# Side-chain replacements in a minibinder against inosine-5-monophosphate dehydrogenase

The target was inosine-5-monophosphate dehydrogenase from Gammaproteobacteria, and the sequence used may represent just one domain of it.

Target sequence: MRCNEIMKAEIECVSPETSIREAARKLRDHRIGFLPVCDEAMRPVGTLTDRDIAIRAVAEEMPLEAPVEACMTWDVVSCSASDDIQEARDLMESYQVSRIICTGRQGRVEGIISLSDIVDVDEDSGAQTLRRVSQREVRGDSRFLSPGL

The site lay mostly along the helices and loops from Arg56 to Asp75, with Tyr95 nearby. It mixed nonpolar residues such as Met62, Pro63, Pro67 and Trp74 with several acidic ones. The binder had 63 residues and faced this surface with two helices joined by a loop.

Starting binder: SVKLTPRQQAQYLQRRANEAYLAIAARYRAERGPLSRENQAEIYAEYRREFAEIQRALRESQQ

Predicted starting complex, target first:
Amino acid sequence: MRCNEIMKAEIECVSPETSIREAARKLRDHRIGFLPVCDEAMRPVGTLTDRDIAIRAVAEEMPLEAPVEACMTWDVVSCSASDDIQEARDLMESYQVSRIICTGRQGRVEGIISLSDIVDVDEDSGAQTLRRVSQREVRGDSRFLSPGL
Amino acid sequence: SVKLTPRQQAQYLQRRANEAYLAIAARYRAERGPLSRENQAEIYAEYRREFAEIQRALRESQQ
Repeated sequence: MRCNEIMKAEIECVSPETSIREAARKLRDHRIGFLPVCDEAMRPVGTLTDRDIAIRAVAEEMPLEAPVEACMTWDVVSCSASDDIQEARDLMESYQVSRIICTGRQGRVEGIISLSDIVDVDEDSGAQTLRRVSQREVRGDSRFLSPGL
Repeated sequence: SVKLTPRQQAQYLQRRANEAYLAIAARYRAERGPLSRENQAEIYAEYRREFAEIQRALRESQQ
């Protein structure tokens, strides 16, 4: 199954020069927590979350007219829209992110795939993955969380 | 002198962009009071010049 079969293709992007105020309004109005930041060719140059705004702008008293590039995350995690969804899952695990930008021709943003999008499609496989993660945490964490005795 | 991975370079630029804008905006507030539309344009222009120098310096240090 390819990423372009399950990804959200109607995405809200902003430019690096977009104000934090405008970006926050897009997050609110579209009820989303994540925006790709793209150049004029629609290539991803960063990502912006509501947490990025809270921690890097609001907590630092950054003016709301500031450009999103001043508080965005510059390390873009992406895969090809034609990649198997396992590639997106592997990237999410490796980089500890819940969303991956999917790119197409010339590196342009074509969509966003989330962990919940993958879980919804992989109901049977997702249940097995959840059991393995839960078993690993119980085995490792129970030894740390058992104060001995 | 220390070689950074692409991820480390992105994290460095992330921090430097944030710090540069905050420092410039704070200086304008201290000198001119509450920010006007004109001040915001000047802050952005100064930020762009400073950040371009930061990016150039990073590229040179990684060659």

All structures and binding effects described here were model predictions, so experiments might tell a different story.

## 1. Aspartate in place of Arg7, proline in place of Ala25

Both positions sat in the binder's first helix. Arg7 formed a salt bridge with target Asp75 and lay against target Tyr95, while Ala25 touched target Pro63.

The pair was predicted to be strongly deleterious, and the starting design remained the current lead. No reliable binding pose emerged. Aspartate could have repelled Asp75 and proline could have disrupted the helix, but their effects could not be separated.

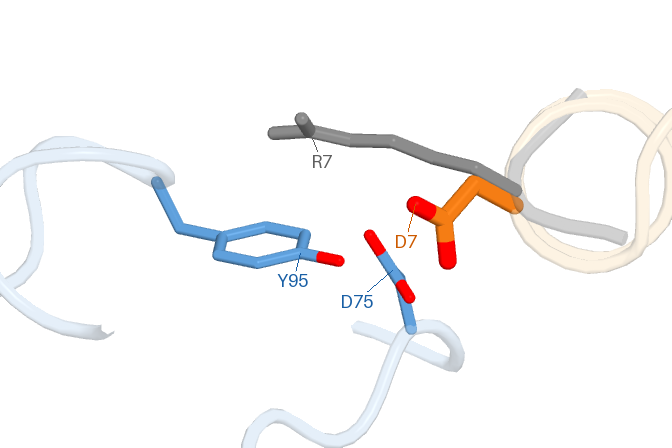
Aspartate (orange) in place of Arg7 (gray), with target Asp75 and Tyr95 (blue), the variant being overlaid on the earlier design's pose. In every panel, a dashed line is a polar contact in that particular model; the description keeps to bonds found in a majority of the models.

## 2. Valine in place of Ala25

Here only the alanine resting on target Pro63 changed. The result was computed to be strongly unfavorable, and the replacement was dropped.

Again the binder could not be placed with confidence. Valine is bulkier than alanine, and its β-branching suits helices poorly, so crowding or a less stable helix may have been responsible.

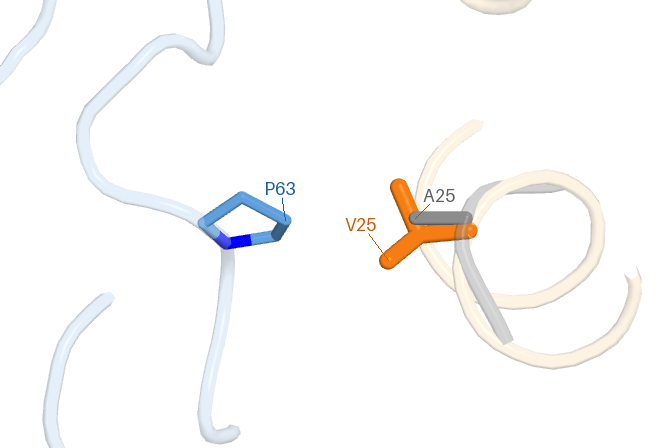
Valine in place of Ala25 beside target Pro63, overlaid on the earlier design's pose.

## 3. Phenylalanine in place of Tyr47

Tyr47, in the binder's second helix, lay against target Pro67 and Glu69 and hydrogen-bonded to the latter. Removing its hydroxyl was predicted to be strongly beneficial, and this variant became the current lead.

Phe47 kept the packing without the hydrogen bond. Elsewhere, binder Asn18 gained a backbone-to-backbone hydrogen bond with target Ala70, while binder Gln14 lost its bond to the backbone of target Trp74. The hydroxyl's bond may not have repaid the cost of shedding water, or the plain ring may have let the helices settle better.

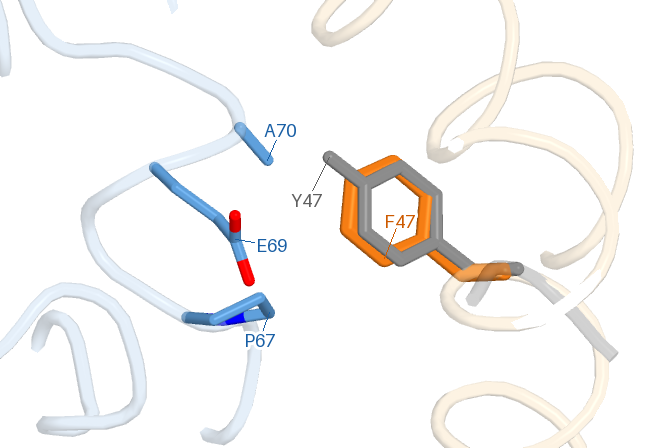
Phenylalanine in place of Tyr47, with target Pro67, Glu69 and Ala70.

## 4. Tyrosine in place of Gln40

In the current lead, Gln40 of the second helix touched target Glu65 and hydrogen-bonded to it. The replacement was predicted to be neutral and was not kept.

Tyr40 gave up the hydrogen bond and lay against both Pro63 and Glu65 of the target, while binder Ala25 lost contact with Pro63. The gains and losses plausibly cancelled.

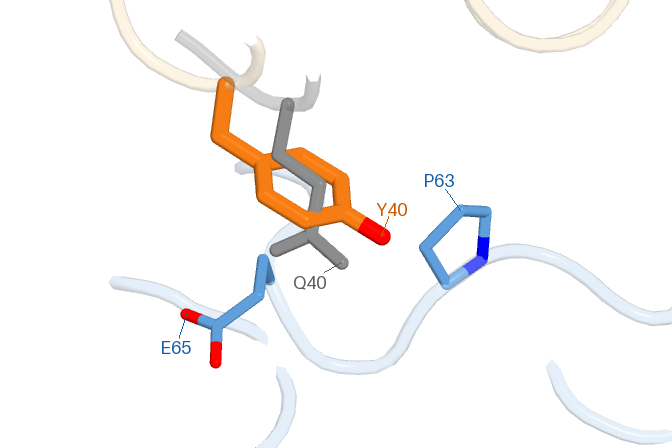
Tyrosine in place of Gln40, with target Pro63 and Glu65.

## 5. Glutamate in place of Pro34, tyrosine in place of Gln40

Pro34, in the binder's connecting loop, had no lasting contact with the target, and Gln40 was bonded to target Glu65. Together these replacements were computed to be favorable, and both entered the current lead.

Tyr40 again met target Pro63 and Glu65, this time without the loss of the Ala25 contact. Since tyrosine alone had been neutral, Glu34 apparently made the difference in this background. It made no steady target contact itself, so its effect was probably indirect, perhaps through loop geometry.

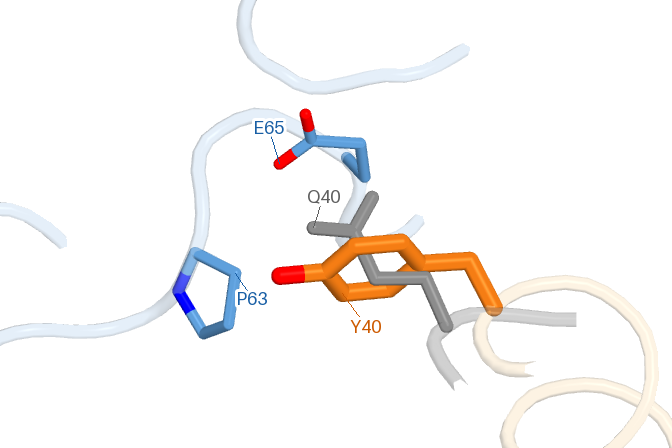
Tyrosine in place of Gln40 in this variant, beside target Pro63 and Glu65.

## 6. Proline in place of Val2, glutamate in place of Gln55

Val2, near the binder's N-terminus, had no persistent target partner, and Gln55 in the second helix only grazed target Trp74. The variant was predicted to be neutral, leaving the current lead unchanged.

Pro2 and Glu55 stayed as peripheral as the residues they replaced, which likely explains the indifference. Binder Tyr44 gained a hydrogen bond to target Glu69, with no evident net benefit.

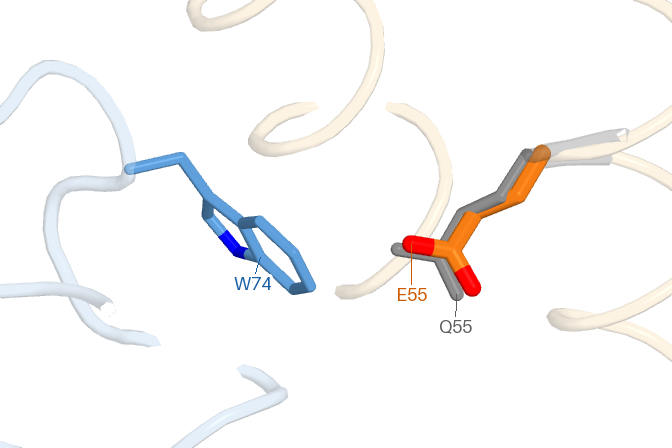
Glutamate in place of Gln55, with target Trp74.

## 7. Glutamate in place of Tyr44

Tyr44, in the second helix, rested against target Glu17 and Pro67. This replacement was computed to be unfavorable and was set aside.

Glu44 lost the proline contact and only brushed Glu17. An aromatic face suits a proline ring, so losing that packing probably hurt, as might placing a carboxylate near an acidic target residue.

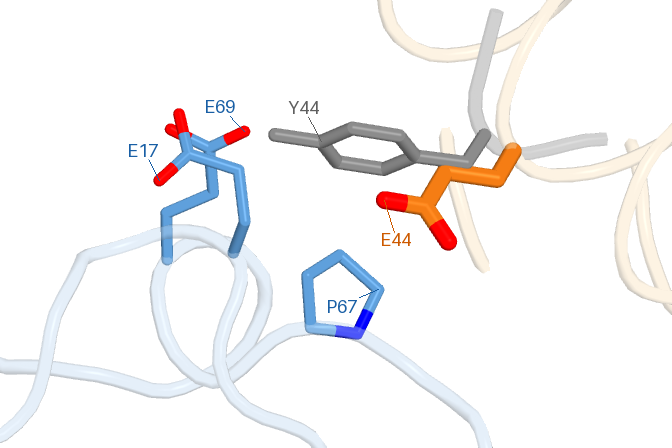
Glutamate in place of Tyr44, with target Glu17, Pro67 and Glu69.

## 8. Methionine in place of both Arg7 and Tyr21

Arg7 touched target Asp75 and Tyr95, with a salt bridge to the former and a hydrogen bond to the latter's backbone. Tyr21, further along the first helix, covered target Met62, Pro63, Ala66, Pro67 and Ala70. The combination was predicted to be strongly deleterious and was discarded.

Met7 kept its neighbors but lost the polar bonds, and Met21 no longer reached either proline. Binder Gln14 and Arg29 gained hydrogen bonds to the target backbone at Trp74 and Glu61, respectively, which evidently did not compensate. The missing charge, the missing ring or both could have been responsible.

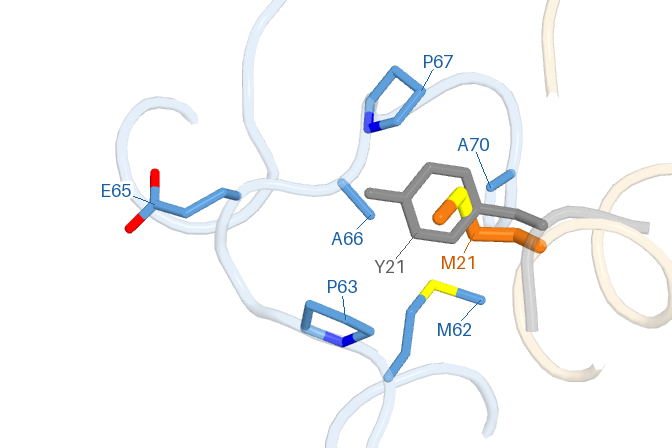
Methionine in place of Tyr21, with target Met62, Pro63, Glu65, Ala66, Pro67 and Ala70.

## 9. Lysine in place of Ala41

Ala41 sat in the second helix without any consistent target contact. Lysine there was predicted to be neutral, and the current lead kept its alanine.

Lys41 found no partner either. Adding positive charge opposite an acidic site apparently did little when the side chain did not engage it.

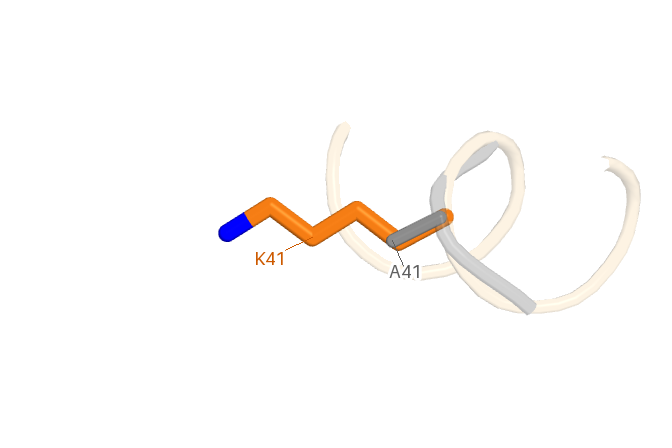
Lysine in place of Ala41, with no target residue close enough to be drawn.

## 10. Methionine in place of Leu22, valine in place of Gln55

Leu22 of the first helix lay against target Glu60 and Met62, while Gln55 skimmed target Trp74. The two replacements were computed to be unfavorable together, and neither was carried forward.

Met22 retained only the Met62 contact, and Val55 had no stable partner. Flexible methionine may have filled the space less well than leucine, though valine could also have weakened the second helix.

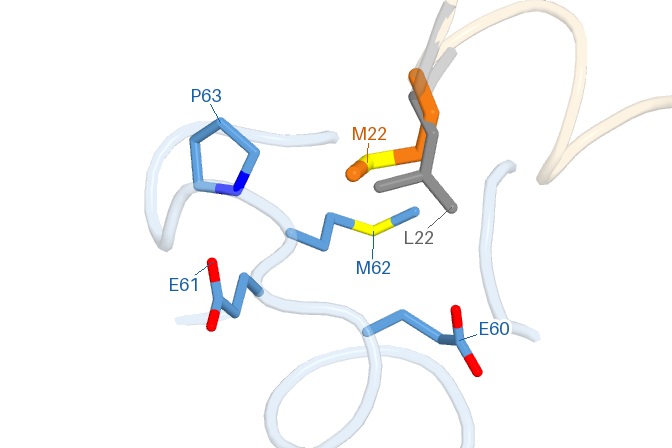
Methionine in place of Leu22, with target Glu60, Glu61, Met62 and Pro63.

## 11. Aspartate in place of Gln14, isoleucine in place of Phe51

Gln14 in the first helix and Phe51 in the second both touched target Trp74. Gln14 also lay against target Arg56 and hydrogen-bonded to it. The variant was predicted to be strongly deleterious, so the current lead stood.

Both new residues still touched Trp74, as did binder Ala17 now. Asp14 formed a salt bridge with Arg56 and a hydrogen bond to the Trp74 backbone, so the contacts did not explain the outcome. Partly burying a carboxylate may have been costly, or branched isoleucine may have fitted the indole poorly.

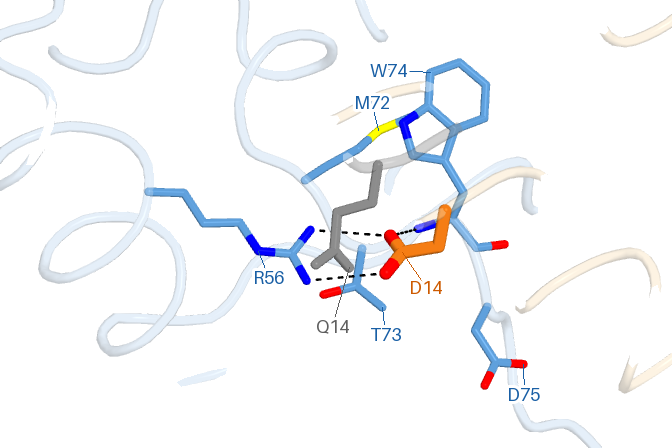
Aspartate in place of Gln14, with target Arg56, Met72, Thr73, Trp74 and Asp75.

## 12. Histidine in place of Asn18, glycine in place of Tyr21

Asn18, in the first helix, hydrogen-bonded to the target backbone at Arg56 and Ala70, while Tyr21 spanned the adjacent nonpolar patch. This pair was computed to be unfavorable and was not retained.

His18 kept the bond to Arg56 and leaned on that residue, but lost the bonding to Ala70. Gly21 scarcely reached target Met62 and Ala70. Among other shifts, binder Gln14 and Ala17 gained interactions with target Trp74, and binder Arg37 approached the like-charged target Arg21. Lost packing, lost hydrogen bonding and glycine's flexibility were all plausible contributors.

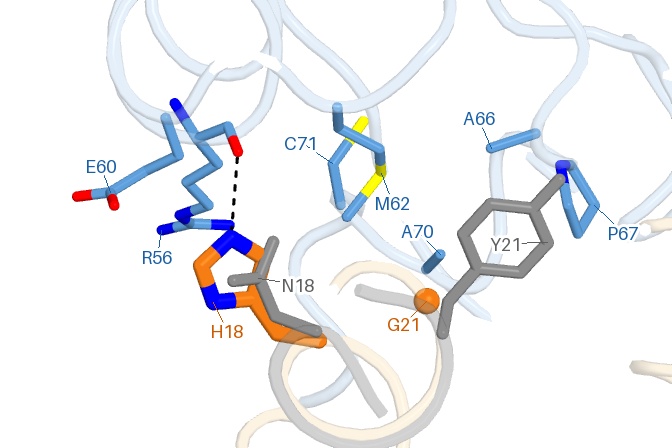
Histidine in place of Asn18 and glycine in place of Tyr21, with target Arg56, Glu60, Met62, Ala66, Pro67, Ala70 and Cys71.

## 13. Phenylalanine in place of Tyr40, methionine in place of Phe51

Along the second helix, Tyr40 rested on target Pro63 and Glu65, and Phe51 on target Trp74. The combination was predicted to be beneficial and became the current lead.

Both new side chains kept those partners. Binder Ala17 gained contact with Trp74, and binder Gln14 bonded to its backbone. Meanwhile, binder Asn18 lost its backbone-to-backbone bond with target Ala70, and binder Arg48 its salt bridge with target Glu69. Pliable methionine may have allowed a closer fit around the tryptophan, but removing the hydroxyl at position 40 could also have helped.

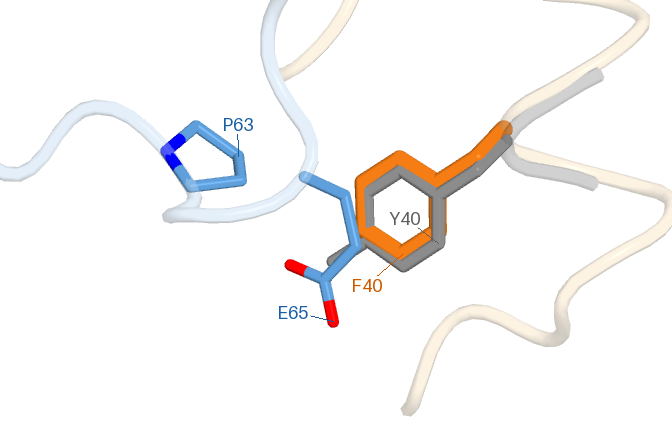
Phenylalanine in place of Tyr40, with target Pro63 and Glu65.

## 14. Aspartate in place of Asn18, arginine in place of Gln55

Asn18 still bonded to the target backbone at Arg56 and Ala70, and Gln55 lay at the fringe of target Trp74. Computed to be strongly unfavorable, this variant was dropped.

It yielded no trustworthy pose. Asparagine's amide can donate hydrogen bonds to backbone carbonyls and aspartate's carboxylate cannot, making position 18 the likelier cause, although Arg55 was not tested alone.

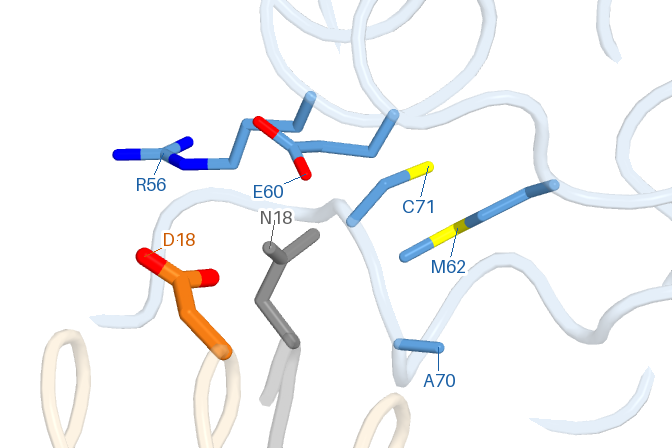
Aspartate in place of Asn18, with target Arg56, Glu60, Met62, Ala70 and Cys71.

## 15. Glutamate in place of Ala10, aspartate in place of Gln14

Ala10 of the first helix sat against target Trp74 and Asp75. Gln14 touched target Arg56 and Trp74 and bonded to the tryptophan's backbone. Introducing both acids was predicted to be strongly deleterious, and the current lead was retained.

The contacts persisted, and Asp14 added a salt bridge and a backbone hydrogen bond to Arg56. However, Glu10 put negative charge against Asp75, a likely source of repulsion. Asp14 had now appeared in two poor variants, which cast suspicion on it without isolating its effect.

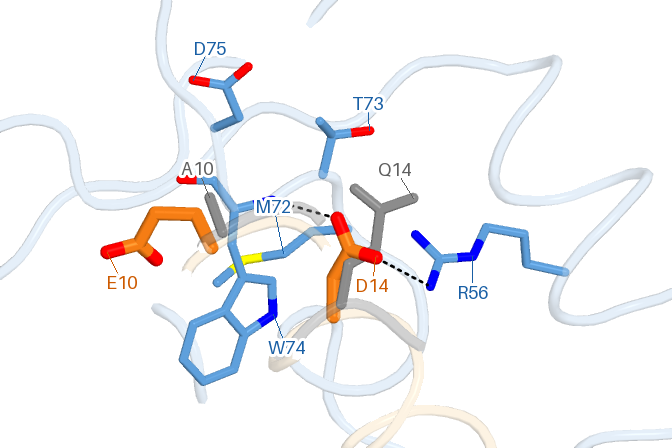
Aspartate in place of Gln14 and glutamate in place of Ala10, with target Arg56, Met72, Thr73, Trp74 and Asp75.

## 16. Valine in place of Arg7, asparagine in place of Phe40

Arg7 paired with target Asp75 and touched target Tyr95, while Phe40 covered target Pro63 and Glu65. The outcome was computed to be unfavorable, and neither replacement was kept.

Val7 touched only Asp75, with no salt bridge, and Asn40 only Glu65. Binder Gln14 also lost its packing against target Arg56. The shorter side chains probably loosened both ends of the interface, in unknown proportions.

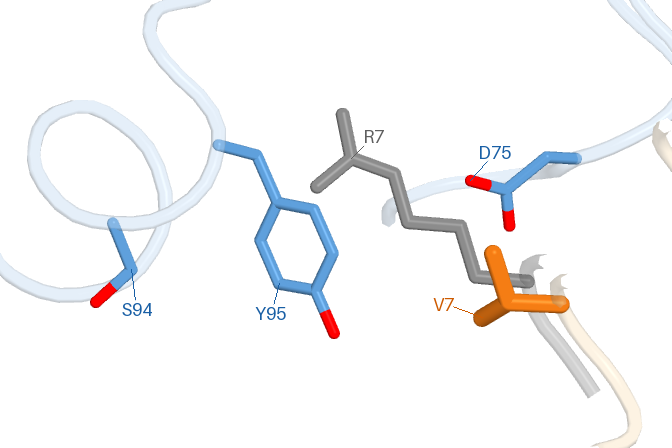
Valine in place of Arg7, with target Asp75, Ser94 and Tyr95.

## The best design and what the predictions favored

Variant 13 was the best overall, and its predicted binding was far better than that of the start. It carried Glu34, Phe40, Phe47 and Met51, and its interface was modelled with confidence.

Final binder: SVKLTPRQQAQYLQRRANEAYLAIAARYRAERGELSRENFAEIYAEFRREMAEIQRALRESQQ

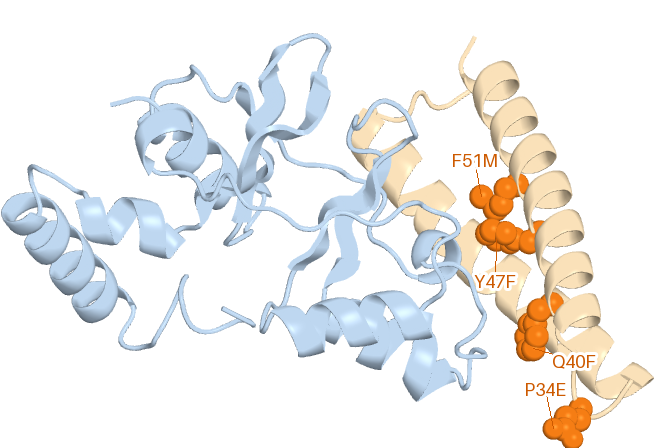
The final complex, with the target pale blue, the binder pale orange and the side chains that differ from the start as orange spheres.

On the binder's first helix, the predictions favored keeping the original side chains. Positively charged Arg7 met target Asp75, while small Ala10 and Ala17 joined Leu13 and uncharged Gln14 around target Trp74. The amide of Asn18 bonded to the target backbone, and aromatic Tyr21, nonpolar Leu22 and small Ala25 covered the patch around target Met62 and Pro63. Only Ala25 was replaced alone, so the other preferences rested on paired replacements or contacts.

On the second helix, the predictions favored aromatic rings at positions 40, 44 and 47 against the target's prolines, most clearly phenylalanine over tyrosine at 47. Methionine at 51, facing Trp74, was favored together with Phe40, and glutamate at loop position 34 helped alongside Tyr40.

The predictions argued against valine at binder position 25 and glutamate at 44. With less certainty, they also disfavored acids at 7, 10, 14 and 18, proline or glycine within the first helix, and loss of the ring at 21. Overall, they favored close nonpolar packing and well-placed bonds to the target backbone, while an extra salt bridge or hydrogen bond was no guarantee of better predicted binding.